# Mutational analysis of a minibinder against an Anaerococcus Asp23/Gls24 protein

The target was an Asp23/Gls24 family envelope stress response protein from Anaerococcus.

Target sequence: MAREFKYGSVKIANETIETIAKTAAEEINGVVELEELDSKELKKASNISVFEGFVTIDLNLVLRADVNVRKTIKHVQENVKRQVETMTGLLVKRVNVQVNSLKI

Starting binder sequence: SNNLVFRFYVYLKDSEEPIIEGEYYVDKDGNYKLMIKRPGKEPEVYTAPTPQEAIDKAIEIAEQ

Here is the predicted structure of the unmutated complex.
Amino acid sequence: MAREFKYGSVKIANETIETIAKTAAEEINGVVELEELDSKELKKASNISVFEGFVTIDLNLVLRADVNVRKTIKHVQENVKRQVETMTGLLVKRVNVQVNSLKI
Amino acid sequence: SNNLVFRFYVYLKDSEEPIIEGEYYVDKDGNYKLMIKRPGKEPEVYTAPTPQEAIDKAIEIAEQ
Repeated sequence: MAREFKYGSVKIANETIETIAKTAAEEINGVVELEELDSKELKKASNISVFEGFVTIDLNLVLRADVNVRKTIKHVQENVKRQVETMTGLLVKRVNVQVNSLKI
Repeated sequence: SNNLVFRFYVYLKDSEEPIIEGEYYVDKDGNYKLMIKRPGKEPEVYTAPTPQEAIDKAIEIAEQ
């Protein structure tokens, strides 16, 4: 997000990284969407943290009820890490996934 | 075509406006580049093999 130096700070525009992560997560069979729980709340479907060139990505997902949740989460984590690293050159330290709901 | 990796902004203390906008991208030849944009100046392009080096370069310019 921000890096401090003696005379100021650097703020990274995270929306580019968020778009890559969203697309990579939605590619996985069984992922319905990344969504806020309520239509008008300001909760984010994703969060990006950057520290010393390492990226941490937090995702909130809706999955189909008929998938293996643990395996689907693992595939999401792997593909998000791969695509963010490939497209940005940044190293992804961790992809944290929360499953907000299941869609029947 | 050039593929934007990320955009960032450098601020001085007590300022609400950035003094530098940085664009880190991959050019058509696969080389990582940093474009530095400053108010009233032409954009400048640097080679920066890593995001960390790109941000370090922008800080260096801001300290001049």

All structures and binding changes were computed from predicted interfaces, not measured.

## 1. K13L/I59E

Binder loop residue K13 hydrogen-bonded to the backbone of target K6 and Y7 and rested against Y7, while helix residue I59 contacted target R3, F5 and V10. Introduced into the starting binder, K13L/I59E produced a predicted loss in binding, and no reliable pose emerged. A carboxylate beside hydrophobic side chains may have been costly, but the two mutations were not separated.

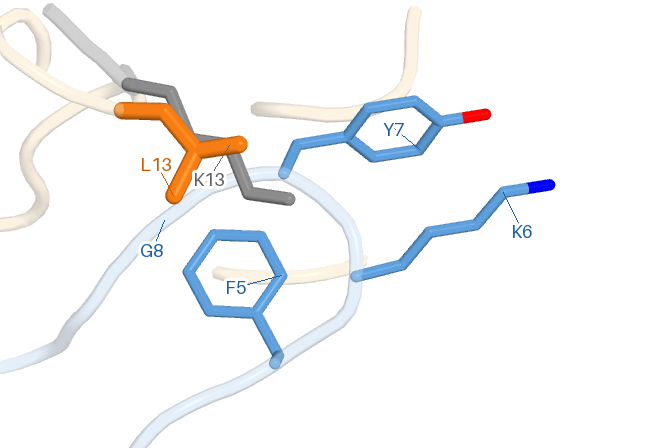
K13L, with the old side chain in gray, the new one in orange, and target F5, K6, Y7 and G8 in blue. Throughout, dashed lines are the polar contacts of just the one model drawn; a bond that most other predictions lack is treated as absent in the text.

## 2. D56Y

D56, on the binder helix, formed a salt bridge with target R3. Carrying D56Y, the binder was predicted to bind worse than the starting design. It could not be placed with confidence, possibly because neutral tyrosine cannot preserve the charge pairing.

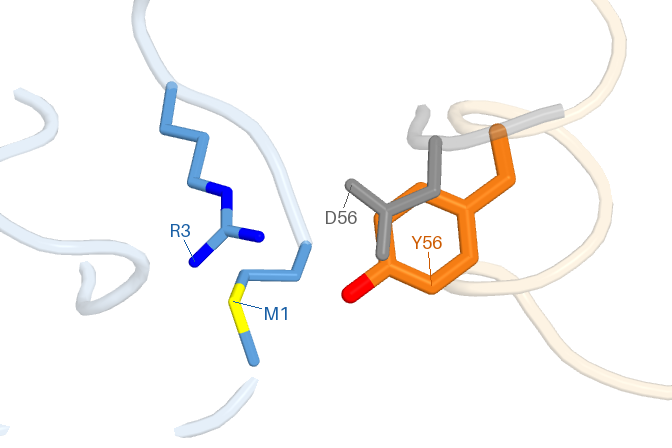
D56Y near target M1 and R3.

## 3. T50S

Binder loop residue T50 made no stable target contact. The T50S variant performed better than the starting binder in the prediction and became the best design so far. S50 also lacked stable contacts, although binder Y9 now packed against target A13. Any effect was presumably indirect.

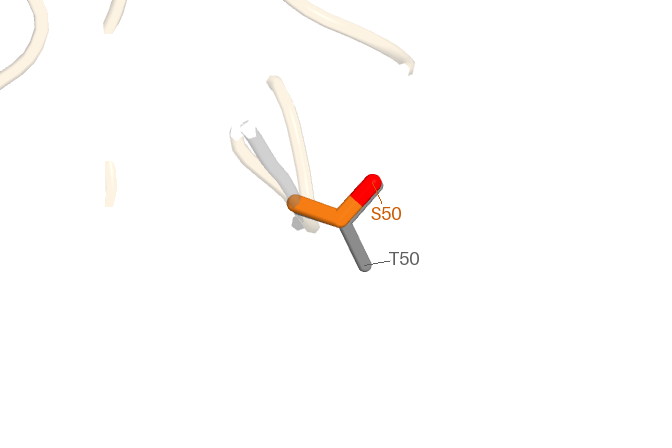
T50S, with the previous binder superimposed on the new pose and no target residue near enough to draw.

## 4. I59S

Binder I59 lay against target F5 and V10. Bearing the I59S substitution, the binder was expected to bind less strongly than the best design so far. No dependable pose was obtained; small, polar serine probably covered this hydrophobic patch poorly.

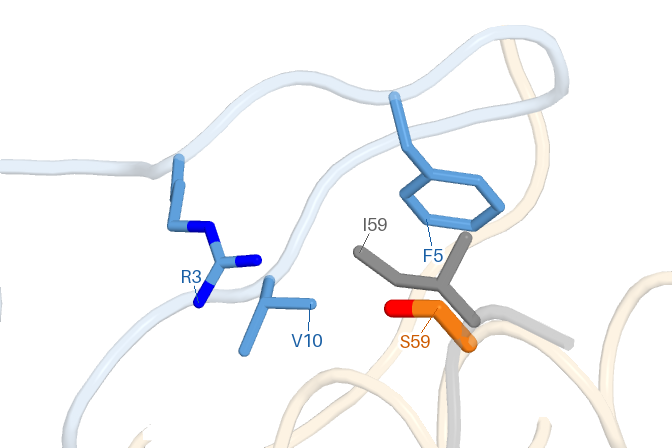
I59S near target R3, F5 and V10.

## 5. R7K/E21K

R7, on the binder's first strand, contacted target A13 and made backbone hydrogen bonds to A13 and T16; E21, on its second strand, had no lasting contact. Introduced into the best design so far, R7K/E21K produced a computed gain in binding, and both mutations were kept. K7 preserved those contacts and added packing and a salt bridge with target E15, while K21 remained unengaged. The new charge pair was a plausible cause, though this design did not isolate it.

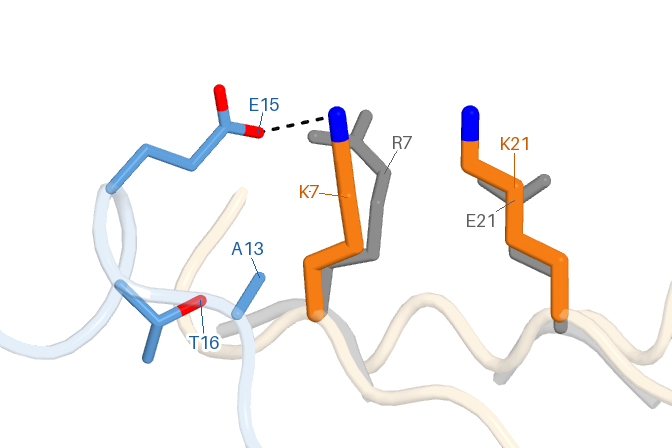
R7K/E21K, with target A13, E15 and T16.

## 6. K7A

Binder K7 engaged target A13, E15 and T16. Carrying K7A, the binder was predicted to bind far worse than the best design so far. A7 kept only the backbone hydrogen bond with target A13, suggesting that lysine's reach and charge contributed much beyond strand pairing.

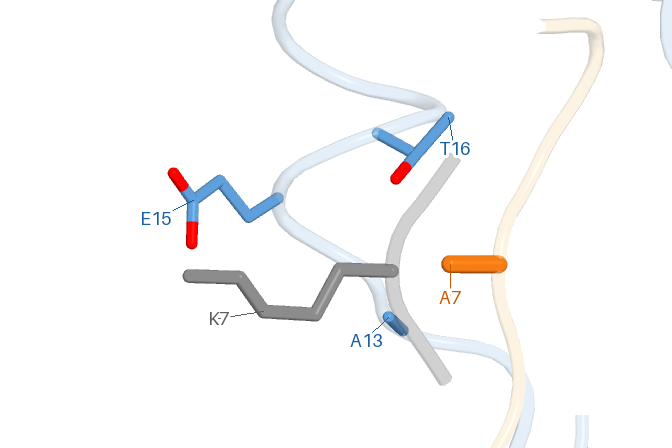
K7A near target A13, E15 and T16.

## 7. Y9E/E63Q

Binder Y9 paired with the backbone of target K11 and packed against A13; helix residue E63 contacted target F5 and Y7. In the model, the Y9E/E63Q variant performed far worse than the best design so far. Q63 retained its contacts, but E9 kept only the backbone bond. Binder K7 also lost its A13 packing and E15 salt bridge, and binder F6 lost target I12. Replacing the ring with a charge may have unsettled the strand, although E63Q could have contributed.

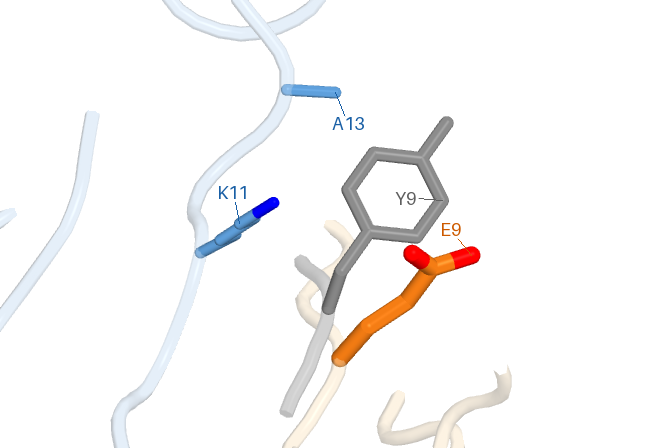
Y9E near target K11 and A13.

## 8. L4R/F6N

Binder loop residue L4 grazed target E15, and strand residue F6 packed against target I12, T16 and T88. Bearing L4R/F6N, the binder was expected to bind much less strongly than the best design so far. R4 found no stable partner, and N6 contacted only target T16. Lost hydrophobic packing was a likely cause, though neither mutation was tested alone.

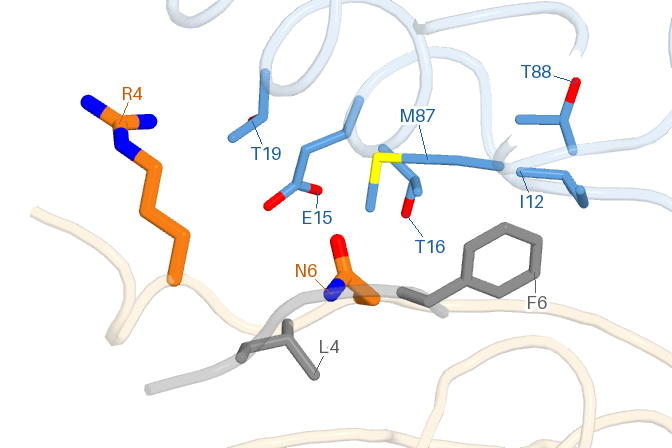
L4R/F6N near target I12, E15, T16, T19, M87 and T88.

## 9. F6L

The ring of binder F6 sat among target I12, T16 and T88. Introduced into the best design so far, F6L produced a modelled loss in binding. L6 retained I12 and T16 but not T88, and binder A62 lost contact with target F5. Hydrophobicity alone seemed insufficient, with the larger ring probably filling the site better.

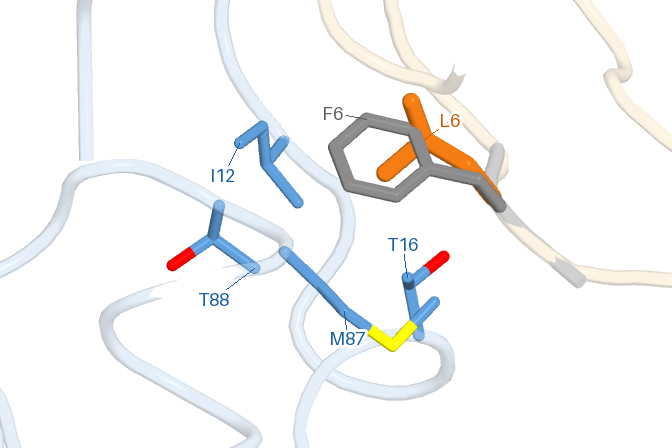
F6L near target I12, T16, M87 and T88.

## 10. Y9L

Binder Y9 combined a backbone bond to target K11 with packing against A13. Carrying Y9L, the binder was predicted to bind worse than the best design so far. L9 kept only the backbone bond, and binder F6 lost target I12 and T88. As with glutamate, removing the ring appeared to loosen packing farther along the strand.

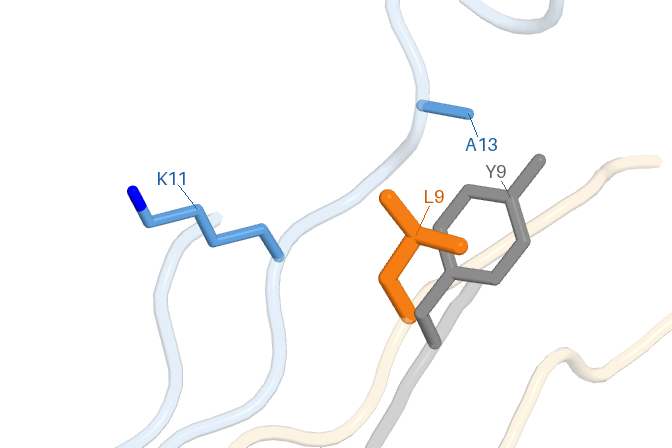
Y9L near target K11 and A13.

## 11. K13W

Binder K13 bonded to the backbone of target K6 and Y7 and leaned against Y7. The K13W variant was computed to perform better than the best design so far and replaced it. W13 preserved both hydrogen bonds and packed across target E4, Y7, G8 and S9. Binder L4 gained target T19 and I20, while binder K7 lost its A13 packing. The broad indole probably covered this turn of the target more fully than a narrower side chain could.

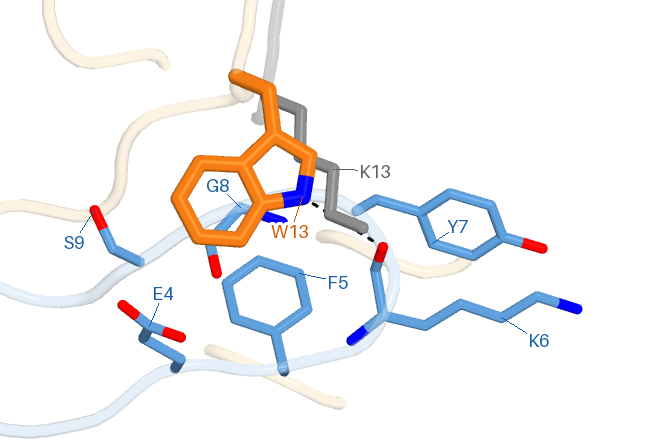
K13W beside target residues E4 through S9.

## 12. K7R

Binder K7 formed a salt bridge with target E15 and backbone bonds with A13 and T16. Bearing the K7R reversion, the binder was predicted to bind much less strongly than the best design so far. R7 kept only the A13 bond, and binder L4 lost target T19 and I20. Positive charge alone was apparently not enough, perhaps because the bulkier guanidinium fitted poorly. This supported R7K as a source of the gain in design 5.

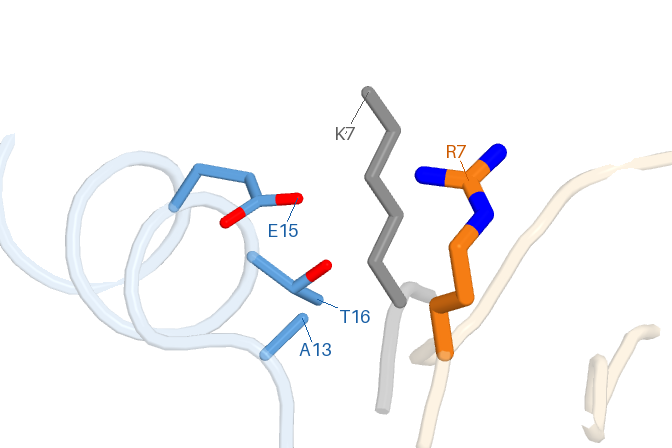
K7R near target A13, E15 and T16.

## 13. I59V

Binder I59 spanned target F5 and V10. Introduced into the best design so far, I59V produced a computed loss in binding. V59 reached only F5, and binder L4 lost target T19 and I20, although binder K7 regained its A13 packing. Valine, one carbon smaller, seemed too short to span the patch.

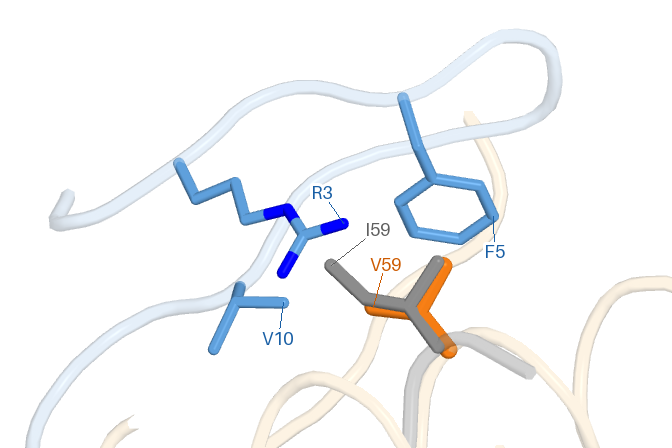
I59V near target R3, F5 and V10.

## 14. Y24W

Y24, on the binder's second strand, had no persistent target contact. Carrying Y24W, the binder was predicted to bind better than the best design so far, and the mutation was retained. W24 just brushed target M87. The larger ring may have extended the hydrophobic edge of the interface, but so light a contact did not fully explain the gain.

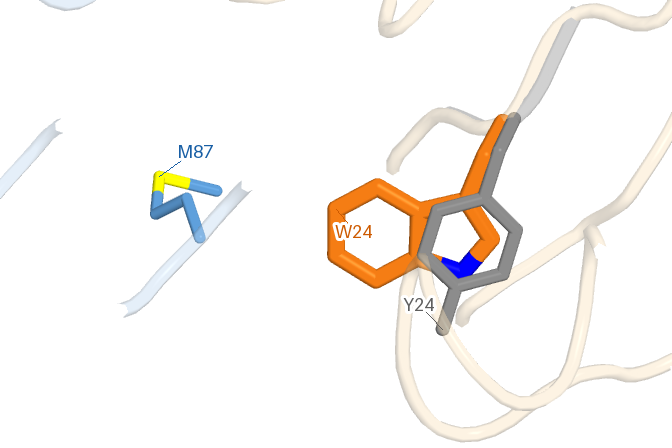
Y24W near target M87.

## 15. P51I

P51, at the start of the binder helix, made only marginal contact with target M87. In the prediction, the P51I variant performed far worse than the best design so far. I51 touched M87 just as lightly, but neighboring binder Q52 lost its hydrogen bond to target R3. Proline's rigidity may have helped to position the first helical turn.

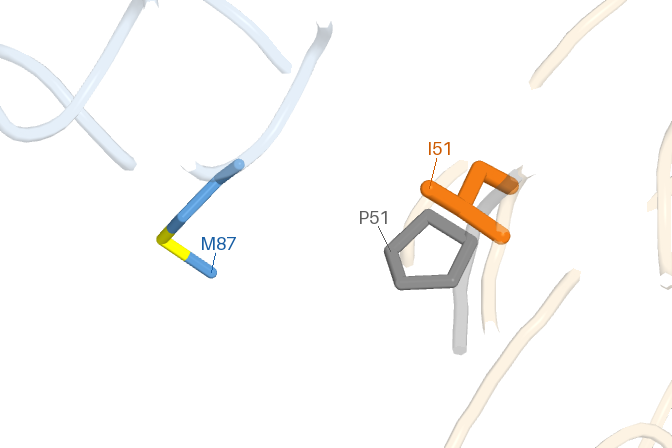
P51I near target M87.

## 16. I59V in the W24 background

Binder I59 still contacted target F5 and V10. Bearing I59V, this binder was expected to bind about as strongly as the best design so far, which remained in place. V59 again reached only F5, but the binder L4 contacts lost in design 13 were not lost here. The cost of shortening this side chain therefore appeared to depend on the surrounding sequence.

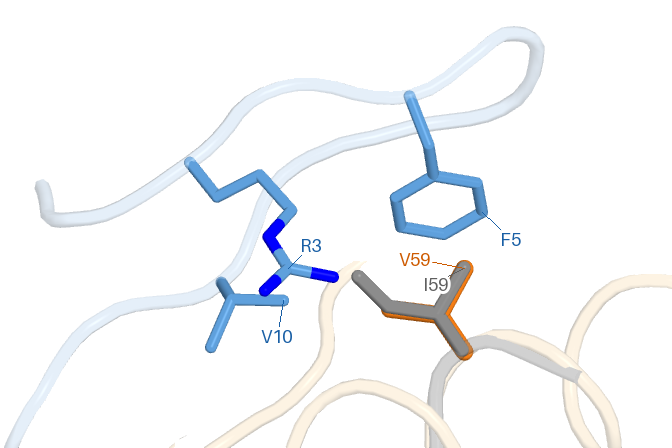
I59V with target R3, F5 and V10.

## Final design and interface preferences

Design 14, carrying R7K/K13W/E21K/Y24W/T50S, was the best overall. It had a confidently modelled interface and was predicted to bind far better than the starting binder.

Final binder sequence: SNNLVFKFYVYLWDSEEPIIKGEWYVDKDGNYKLMIKRPGKEPEVYTAPSPQEAIDKAIEIAEQ

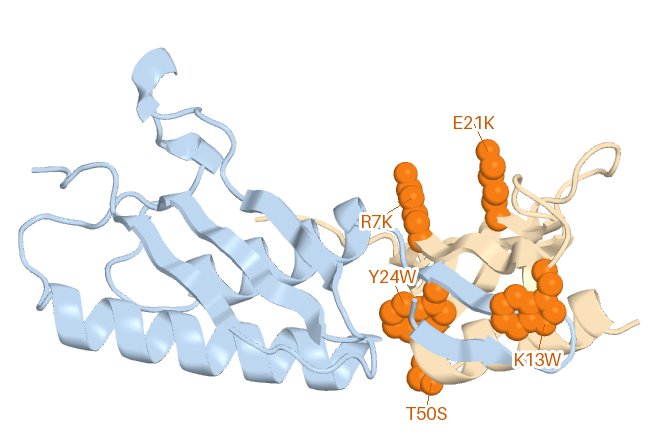
The final complex, with the target in pale blue, the binder in pale orange, and side chains differing from the start as orange spheres.

The predictions favored a binder whose residues 7, 9, 11 and 13 paired through their backbones with target A13, K11, S9 and Y7. Along this segment, they preferred phenylalanine at 6 against target I12, T16, I20, M87 and T88; lysine at 7 opposite target E15; tyrosine at 9 over target A13; and tryptophan at 13 across target E4, Y7, G8 and S9.

On the binder helix, they favored proline at 51, aspartate at 56 facing target R3, and isoleucine at 59 against target F5 and V10, with valine tolerated only alongside W24. Binder S50 and W24 helped despite little or no direct contact. The changes to avoid, according to the predictions, were removing the aromatic rings at 6 or 9, replacing K7 even with arginine, giving up P51 or D56, and placing a polar side chain at 59.